Design review of an antibody Fv against an ArsR-type protein

The starting design was an antibody Fv set against a mostly helical surface of an HTH arsR-type domain-containing protein from Pseudomonadota. All structures and binding outcomes described here were computed, not measured.

Target sequence: MHEDQAVSALSALAHAQRLRVFRALVVAGLGGLTPSVVADQLGIARNALSFHLKELARAGLVSVEQQGRNLIYRADFSRMNGLLGYLTEHCCQGTPCEVSDPGACAKR

Starting design: VH: QVQLVQSGAEVKKPGSSVKVSCKASGYTFDDYAISWVRQAPGQGLEYLGIILIDLNVSNYNEKFKGRVTITADKSTSTAYMELSSLRSEDTAVYYCARGEPGLFLGLYGMDVWGQGTMVTVSS VL: DVVMTQSPLSLPVTLGQPASISCRSSQSLLFNKGLTYLYWFQQRPGQSPRRLIYKVSNRASGVPDRFSGSGSGTDFTLKISRVEAEDVGVYYCMQNLENRITFGQGTKLEIK

Predicted starting complex, target first:
Amino acid sequence: MHEDQAVSALSALAHAQRLRVFRALVVAGLGGLTPSVVADQLGIARNALSFHLKELARAGLVSVEQQGRNLIYRADFSRMNGLLGYLTEHCCQGTPCEVSDPGACAKR
Amino acid sequence: QVQLVQSGAEVKKPGSSVKVSCKASGYTFDDYAISWVRQAPGQGLEYLGIILIDLNVSNYNEKFKGRVTITADKSTSTAYMELSSLRSEDTAVYYCARGEPGLFLGLYGMDVWGQGTMVTVSS
Amino acid sequence: DVVMTQSPLSLPVTLGQPASISCRSSQSLLFNKGLTYLYWFQQRPGQSPRRLIYKVSNRASGVPDRFSGSGSGTDFTLKISRVEAEDVGVYYCMQNLENRITFGQGTKLEIK
């Protein structure tokens, strides 16, 4: 992942509602969600949700697939893991850090 | 300290529904996920689904989609799993398990498990 | 779905001897820079499962150091350096690739 891609992804995630939208799509996994389901689950107005989904898609963090008259949004797990790898690169002298396990780098 | 305490055993008839509760204590309930796993007698573990508590968002194993519903009540720190249209092959021990907090994939391990709830489906 | 295949399914072991359990996935679990969400659980007779190993090789709190995990890609191993009587039970591997959790079929460890 290049620095420009990482900055774009971080920018897209730096918004409370947009982060919640992204996390809902992560939980949904490979099945994805329609905008109506996301709006219902999170209590977000459809206009605001549309802007958030477009920003996430532009940053490569979600994909969209048209199935008939429905749009299915999915989290891009490869892009997400790429961002995690970029942010944790070299933090443990060449060993990846685990953000949910703060003592992992200190092992001997 | 960290505990998941499940509701008691149930005997159900085919075609009915069961709702198993899982009460959490000893941690901040909203900061974690709850997963559900079942085990038929003499068989292995089978994943049912997960709920991310703070967002109230659920995902299910495709095998059970349409029959399983996972919900939570933040005010009582309790998660629920409801399985509908019960069949004899749904006879199993049902477990809830806590998922570790995280923003991304694979951070939802099952670090603490409930004691299990036996659900028997018989005519 | 990712199929997790354990070997052996039954593992009789002499007390004090090492034990090794294999877990193989139907596709690579490797994501960017070695992030791999592969777990091992122990279920003693009549008990709930308990987590032994998370993310391939990290021991969960309270797990004895005779337990270790290793592997990458599609091939993973749980080792017990010296089997004790309390180790009797069924061992499961689990993966969480893209929130599509699947378990191995289990390995029953017995003392012979």

Numbering is sequential along each chain. Binder residues are marked VH or VL, and unmarked residues belong to the target.

In CDR-H2, VH D54 formed a salt bridge with R23, VH L52, L55 and V57 covered a patch including R20, A24, V27 and L42, and VH N59 hydrogen-bonded to the V27 backbone. From CDR-H3, VH F104 rested against F22, M80 and L84. VL F31, N32 and E98 lay around the target's L30, F77 and N81, while VL K55 paired with target E98.

Candidate 1. With VH L105I and VL L35I, Y37K and Y54F, predicted affinity fell below that of the starting design. Removing the hydroxyl of VL Y54 cost its hydrogen bond to D101. The pose also shifted and VH F104 left F22, changes that new contacts from VL I35 to P96 and VH Y108 to target E98 apparently did not offset.

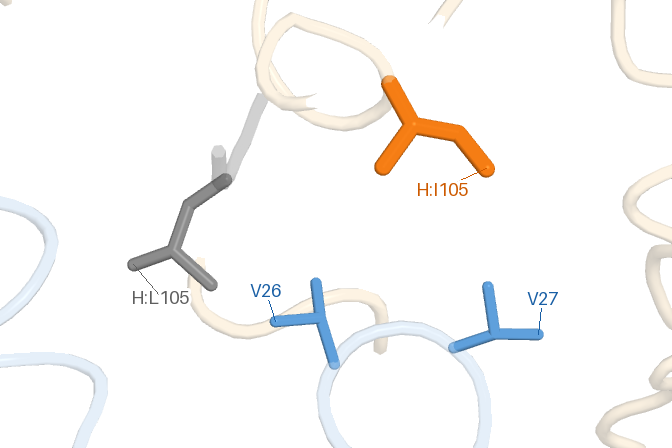
VH L105I near V26 and V27, with the old side chain in gray overlaid on the new pose, the new one in orange and target residues in blue. In every panel, a dashed line is a polar contact in that particular model; the discussion ignores those that don't recur across predictions.

Candidate 2. When VH L55Y, F104I and L105Y and VL F31Y were applied, predicted binding dropped sharply. The Fv could not be placed reliably, so there were no new contacts to interpret. Disturbing both VH L55, beside R20, R23 and L42, and VH F104, on its hydrophobic patch, may have been too much.

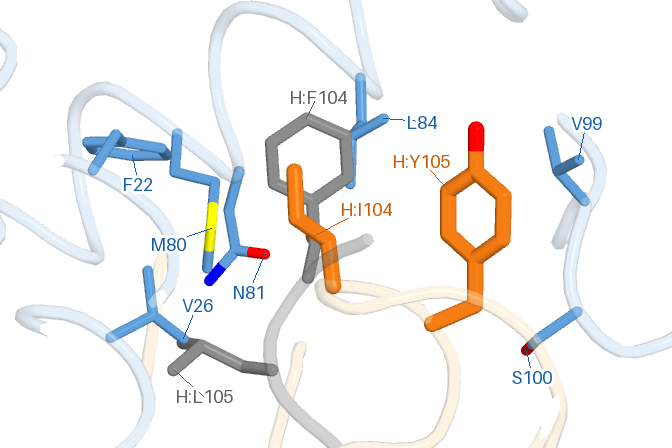
VH F104I and L105Y with target residues including F22, M80, N81 and L84.

Candidate 3. Introducing VH L52A and L105G raised predicted affinity, and both were carried forward. Alanine still reached V27, while VH position 105 traded a glancing contact with N81 for one with V27. The contacts offered no clear cause, though less bulk may have let the loops settle more comfortably.

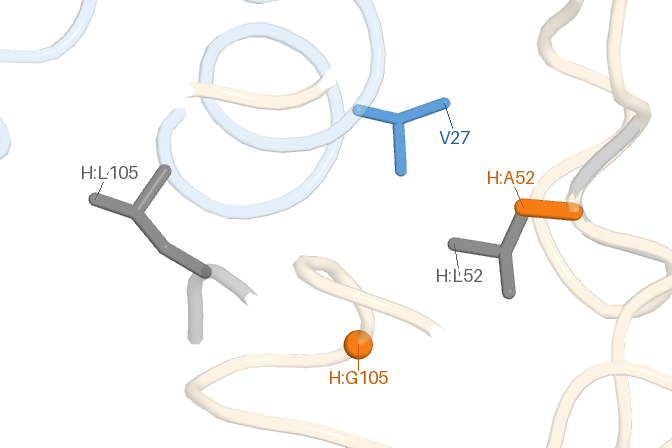
VH L105G and L52A around V27, with the old binder overlaid on the new pose.

Candidate 4. VH N59D and F104V, placed in the best design so far, shifted modelled binding unfavorably. Aspartate, lacking asparagine's amide donor, lost the hydrogen bond to the V27 backbone. The phenylalanine had spanned L13, L19, F22, M80 and L84, whereas the short, branched valine reached only M80. Either replacement could have been responsible.

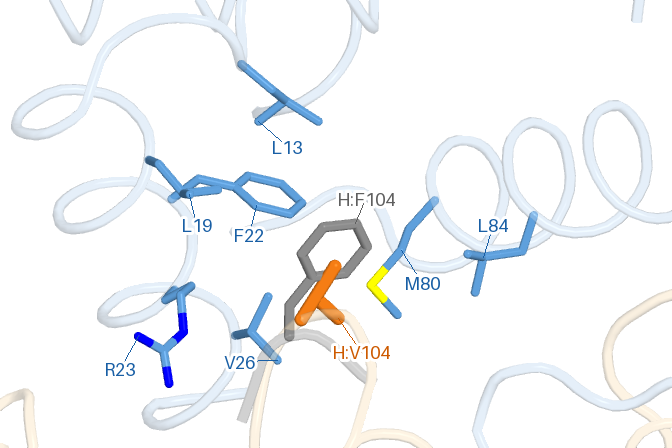
VH F104V among target residues including L13, L19, F22, M80 and L84.

Candidate 5. With VL F31Y and G34R in place, the binder roughly matched the best design so far in predicted affinity. Tyrosine held on to F77 and N81 but not M80. Arginine reached P96 and bonded to the E89 backbone where glycine had made no lasting contact, yet there was no net benefit, and neither was kept.

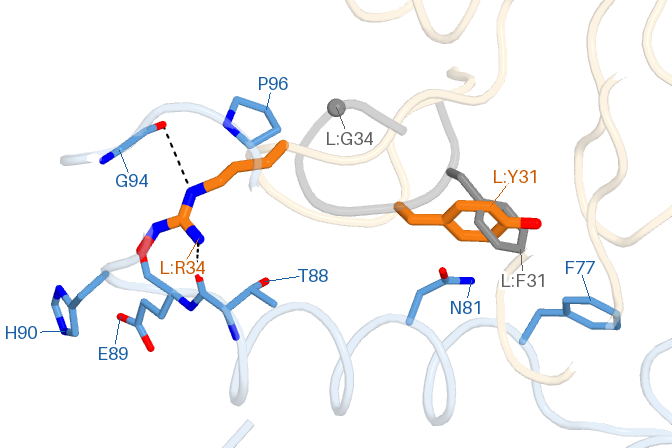
VL G34R and F31Y with target residues including F77, N81, E89 and P96.

Candidate 6. The VL G34R and Y54N variant was computed to bind about as well as the best design so far. This time the arginine only grazed the target's T95, P96 and E98, suggesting that it had no settled partner. VL position 54 was disengaged both before and after. The pair was set aside.

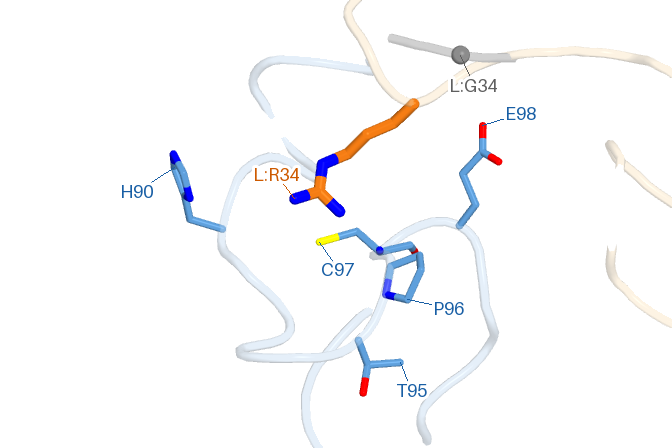
VL G34R near the target's H90 and T95 through E98.

Candidate 7. For VH G106L and L107F, predicted affinity improved, and both were adopted. Where glycine had only brushed V26, leucine lay against V26 and M80, plausibly filling a hydrophobic gap. VH position 107 gave up its contact with F77. Elsewhere, VH D54 gained a backbone hydrogen bond with R20, and VL E98 left target L30.

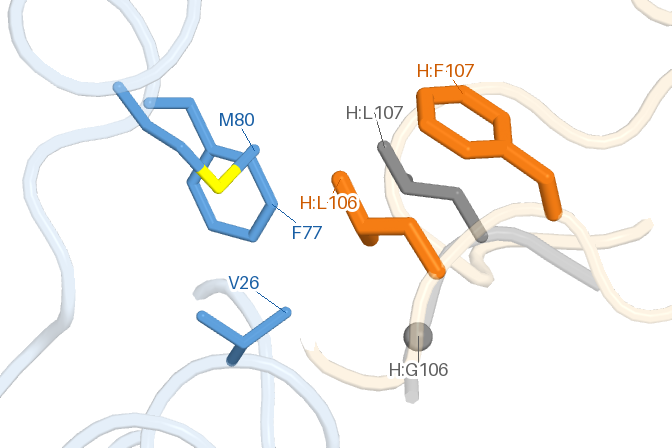
VH G106L and L107F with the target's V26, F77 and M80.

Candidate 8. Once VH N59S and L106D and VL L35G and R100K were applied, expected binding went down. Aspartate put a charge beside nonpolar V26 and lost M80, a likely penalty, and glycine gave up the packing against target E98 and V99. Serine bonded to the backbone of A28 instead of V27, and lysine stayed on L30. The pose moved, and VH F104 lost L19.

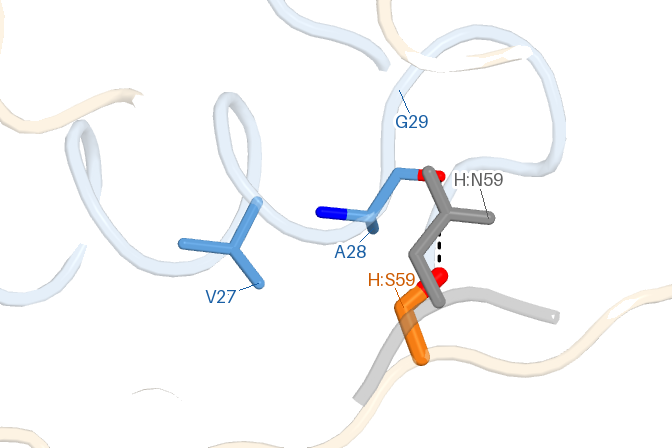
VH N59S beside the target's V27, A28 and G29.

Candidate 9. Introducing VH N56T and Y108F kept predicted affinity about level. Threonine skimmed Q41 as asparagine had, and phenylalanine only just reached V27, so both positions appeared peripheral. New contacts from VL F31 to L84 and VL N32 to N81 made no evident difference, and the replacements were dropped.

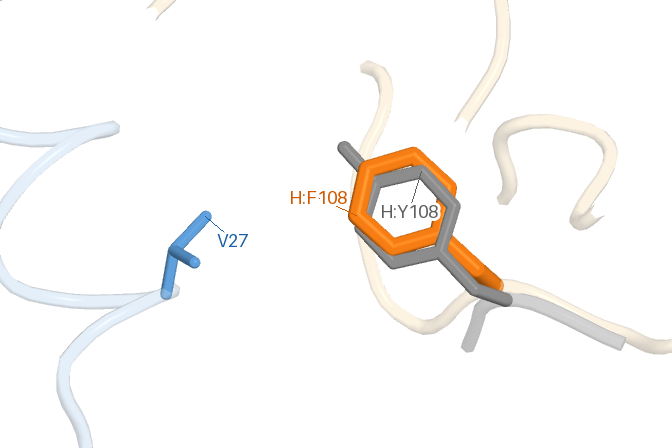
VH Y108F near target V27.

Candidate 10. VH S58R, G105V and L106F with VL N32D shifted modelled binding strongly for the worse. Valine pressed against V26, while VH position 106 moved from V26 and M80 to F77 and VH F104 lost L19. Added bulk may have crowded CDR-H3. The new charges could also have mattered, although arginine scarcely met Q41 and aspartate stayed against N81.

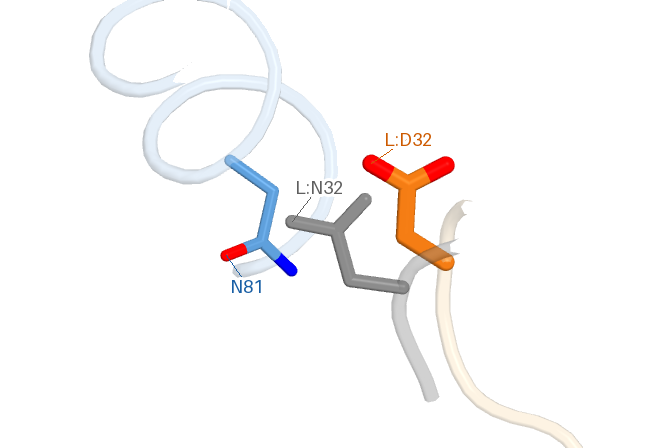
VL N32D beside N81, with the old binder overlaid on the new pose.

Candidate 11. With VH S58T and VL L30V, Y37F and E98Y in place, the binder was predicted to outperform the best design so far, and all were retained. VL Y98 covered target L30 as well as F77, and an aromatic ring probably suited that nonpolar pair better than glutamate. The other new side chains made little or no contact, but no replacement was tested alone. VH N59 and VL N32 gained hydrogen bonds to the A28 backbone and N81 respectively, while VL K55 lost its salt bridge.

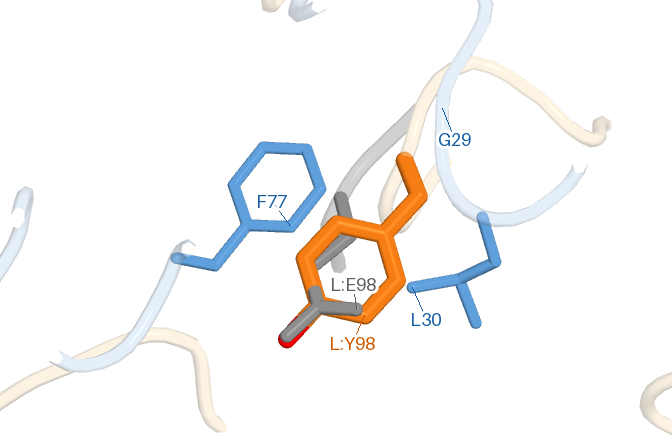
VL E98Y with the target's G29, L30 and F77.

Candidate 12. The VH V57I and VL F31Q variant was modelled as roughly equal to the best design so far. Isoleucine extended to L33, and glutamine exchanged ring packing on F77 and N81 for another hydrogen bond to N81. Such gains may have balanced the contacts that CDR-H3 lost with R23, V26 and F77. Neither replacement was kept.

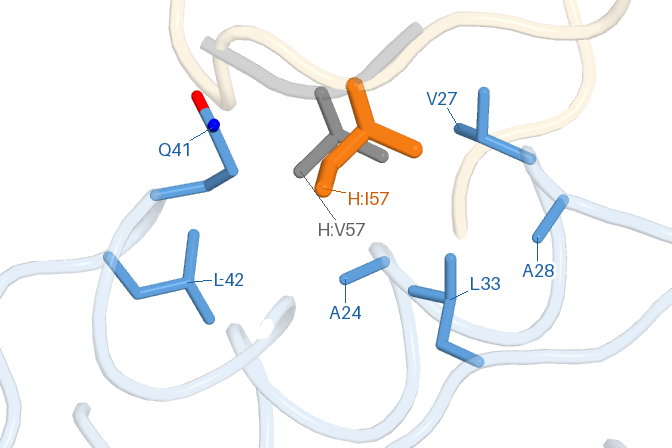
VH V57I among target residues including A24, V27, L33 and Q41.

Candidate 13. With VH F104M and Y108N, predicted affinity was essentially retained. Methionine kept only F22 from the ring's broad footprint, while asparagine hydrogen-bonded to S100. The contacts did not readily explain the tie, though a flexible hydrophobic side chain and the new bond may have compensated. The pair was not adopted.

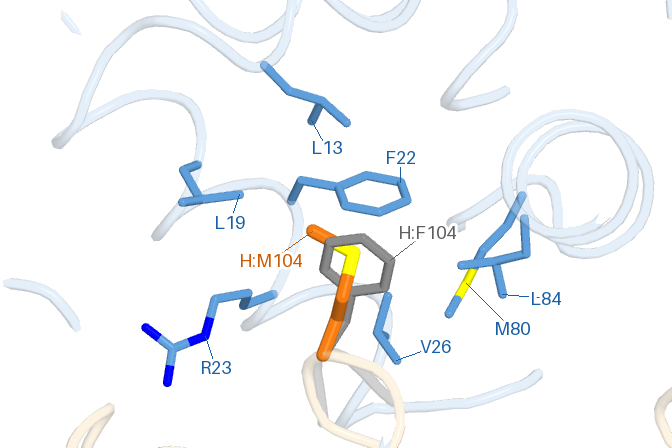
VH F104M among target residues including L13, L19, F22 and M80.

Candidate 14. When VH D54L and L106F were applied, computed binding went down. Leucine could not pair with R23, and the backbone hydrogen bond with R20 disappeared too. Phenylalanine kept F77 but exchanged V26 for M80, and VH L55 and F104 also lost contacts. Both the missing charge and the larger ring were plausible causes.

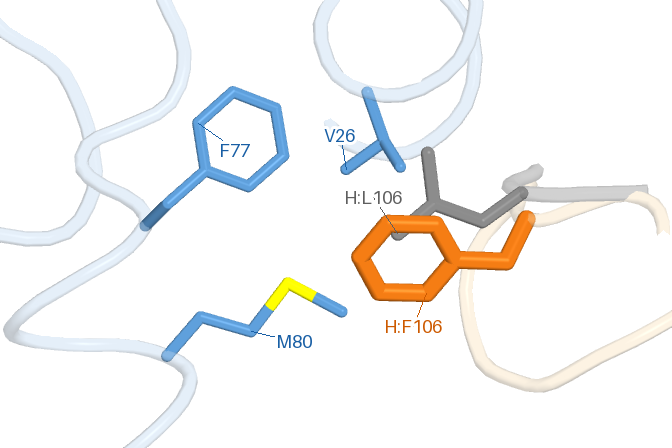
VH L106F with the target's V26, F77 and M80.

Candidate 15. Introducing VH D54E and Y108H left predicted affinity about where it was, and neither was kept. The longer glutamate formed salt bridges with both R20 and R23 but lacked the backbone hydrogen bond, suggesting that either acid could serve. Histidine, like tyrosine, only grazed S100.

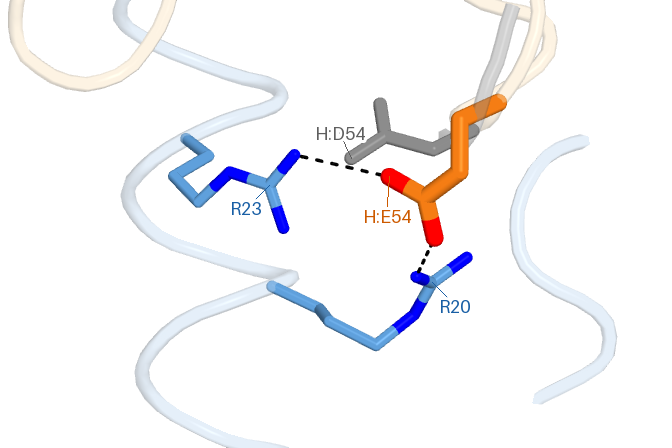
VH D54E beside the target's R20 and R23.

The best design overall was candidate 11, which carried VH L52A, S58T, L105G, G106L and L107F and VL L30V, Y37F and E98Y. It was predicted to bind far better than the starting design, with a confidently modelled interface.

Final design: VH: QVQLVQSGAEVKKPGSSVKVSCKASGYTFDDYAISWVRQAPGQGLEYLGIIAIDLNVTNYNEKFKGRVTITADKSTSTAYMELSSLRSEDTAVYYCARGEPGLFGLFYGMDVWGQGTMVTVSS VL: DVVMTQSPLSLPVTLGQPASISCRSSQSLVFNKGLTFLYWFQQRPGQSPRRLIYKVSNRASGVPDRFSGSGSGTDFTLKISRVEAEDVGVYYCMQNLYNRITFGQGTKLEIK

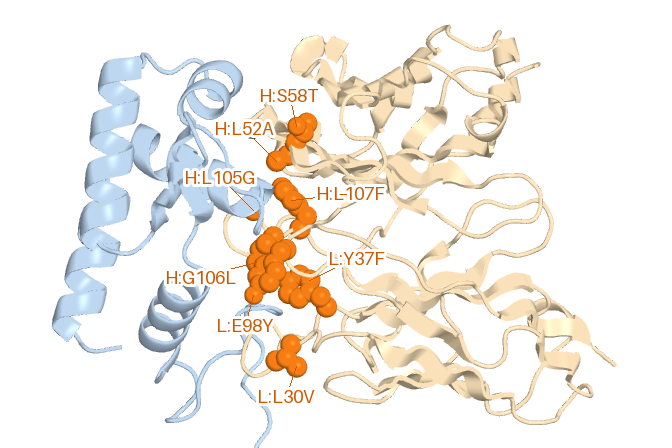
The final complex, with the target in pale blue, the binder in pale orange and side chains that differ from the start as orange spheres.

Because replacements always came in groups, the preferences of single positions remain inferences. In CDR-H2, the predictions favored an acid at VH 54 facing R20 and R23, nonpolar side chains at VH 52, 55 and 57, with alanine sufficient at the first, and asparagine at VH 59 to meet the backbone of V27 and A28. In CDR-H3, they favored phenylalanine at VH 104 against F22 and its neighbors, with methionine tolerated, followed by glycine at VH 105 and leucine at VH 106 against V26. They also favored tyrosine at VL 98 over the target's L30 and F77, and accepted an aromatic residue or glutamine at VL 31 beside N81.

The features to avoid, all seen in candidates with weaker predicted binding, were valine or isoleucine at VH 104, bulk at VH 105, aspartate or phenylalanine at VH 106, and removal of the VH 54 acid or the VH 59 amide. Reaching for the target's E89 and P96 brought no predicted gain.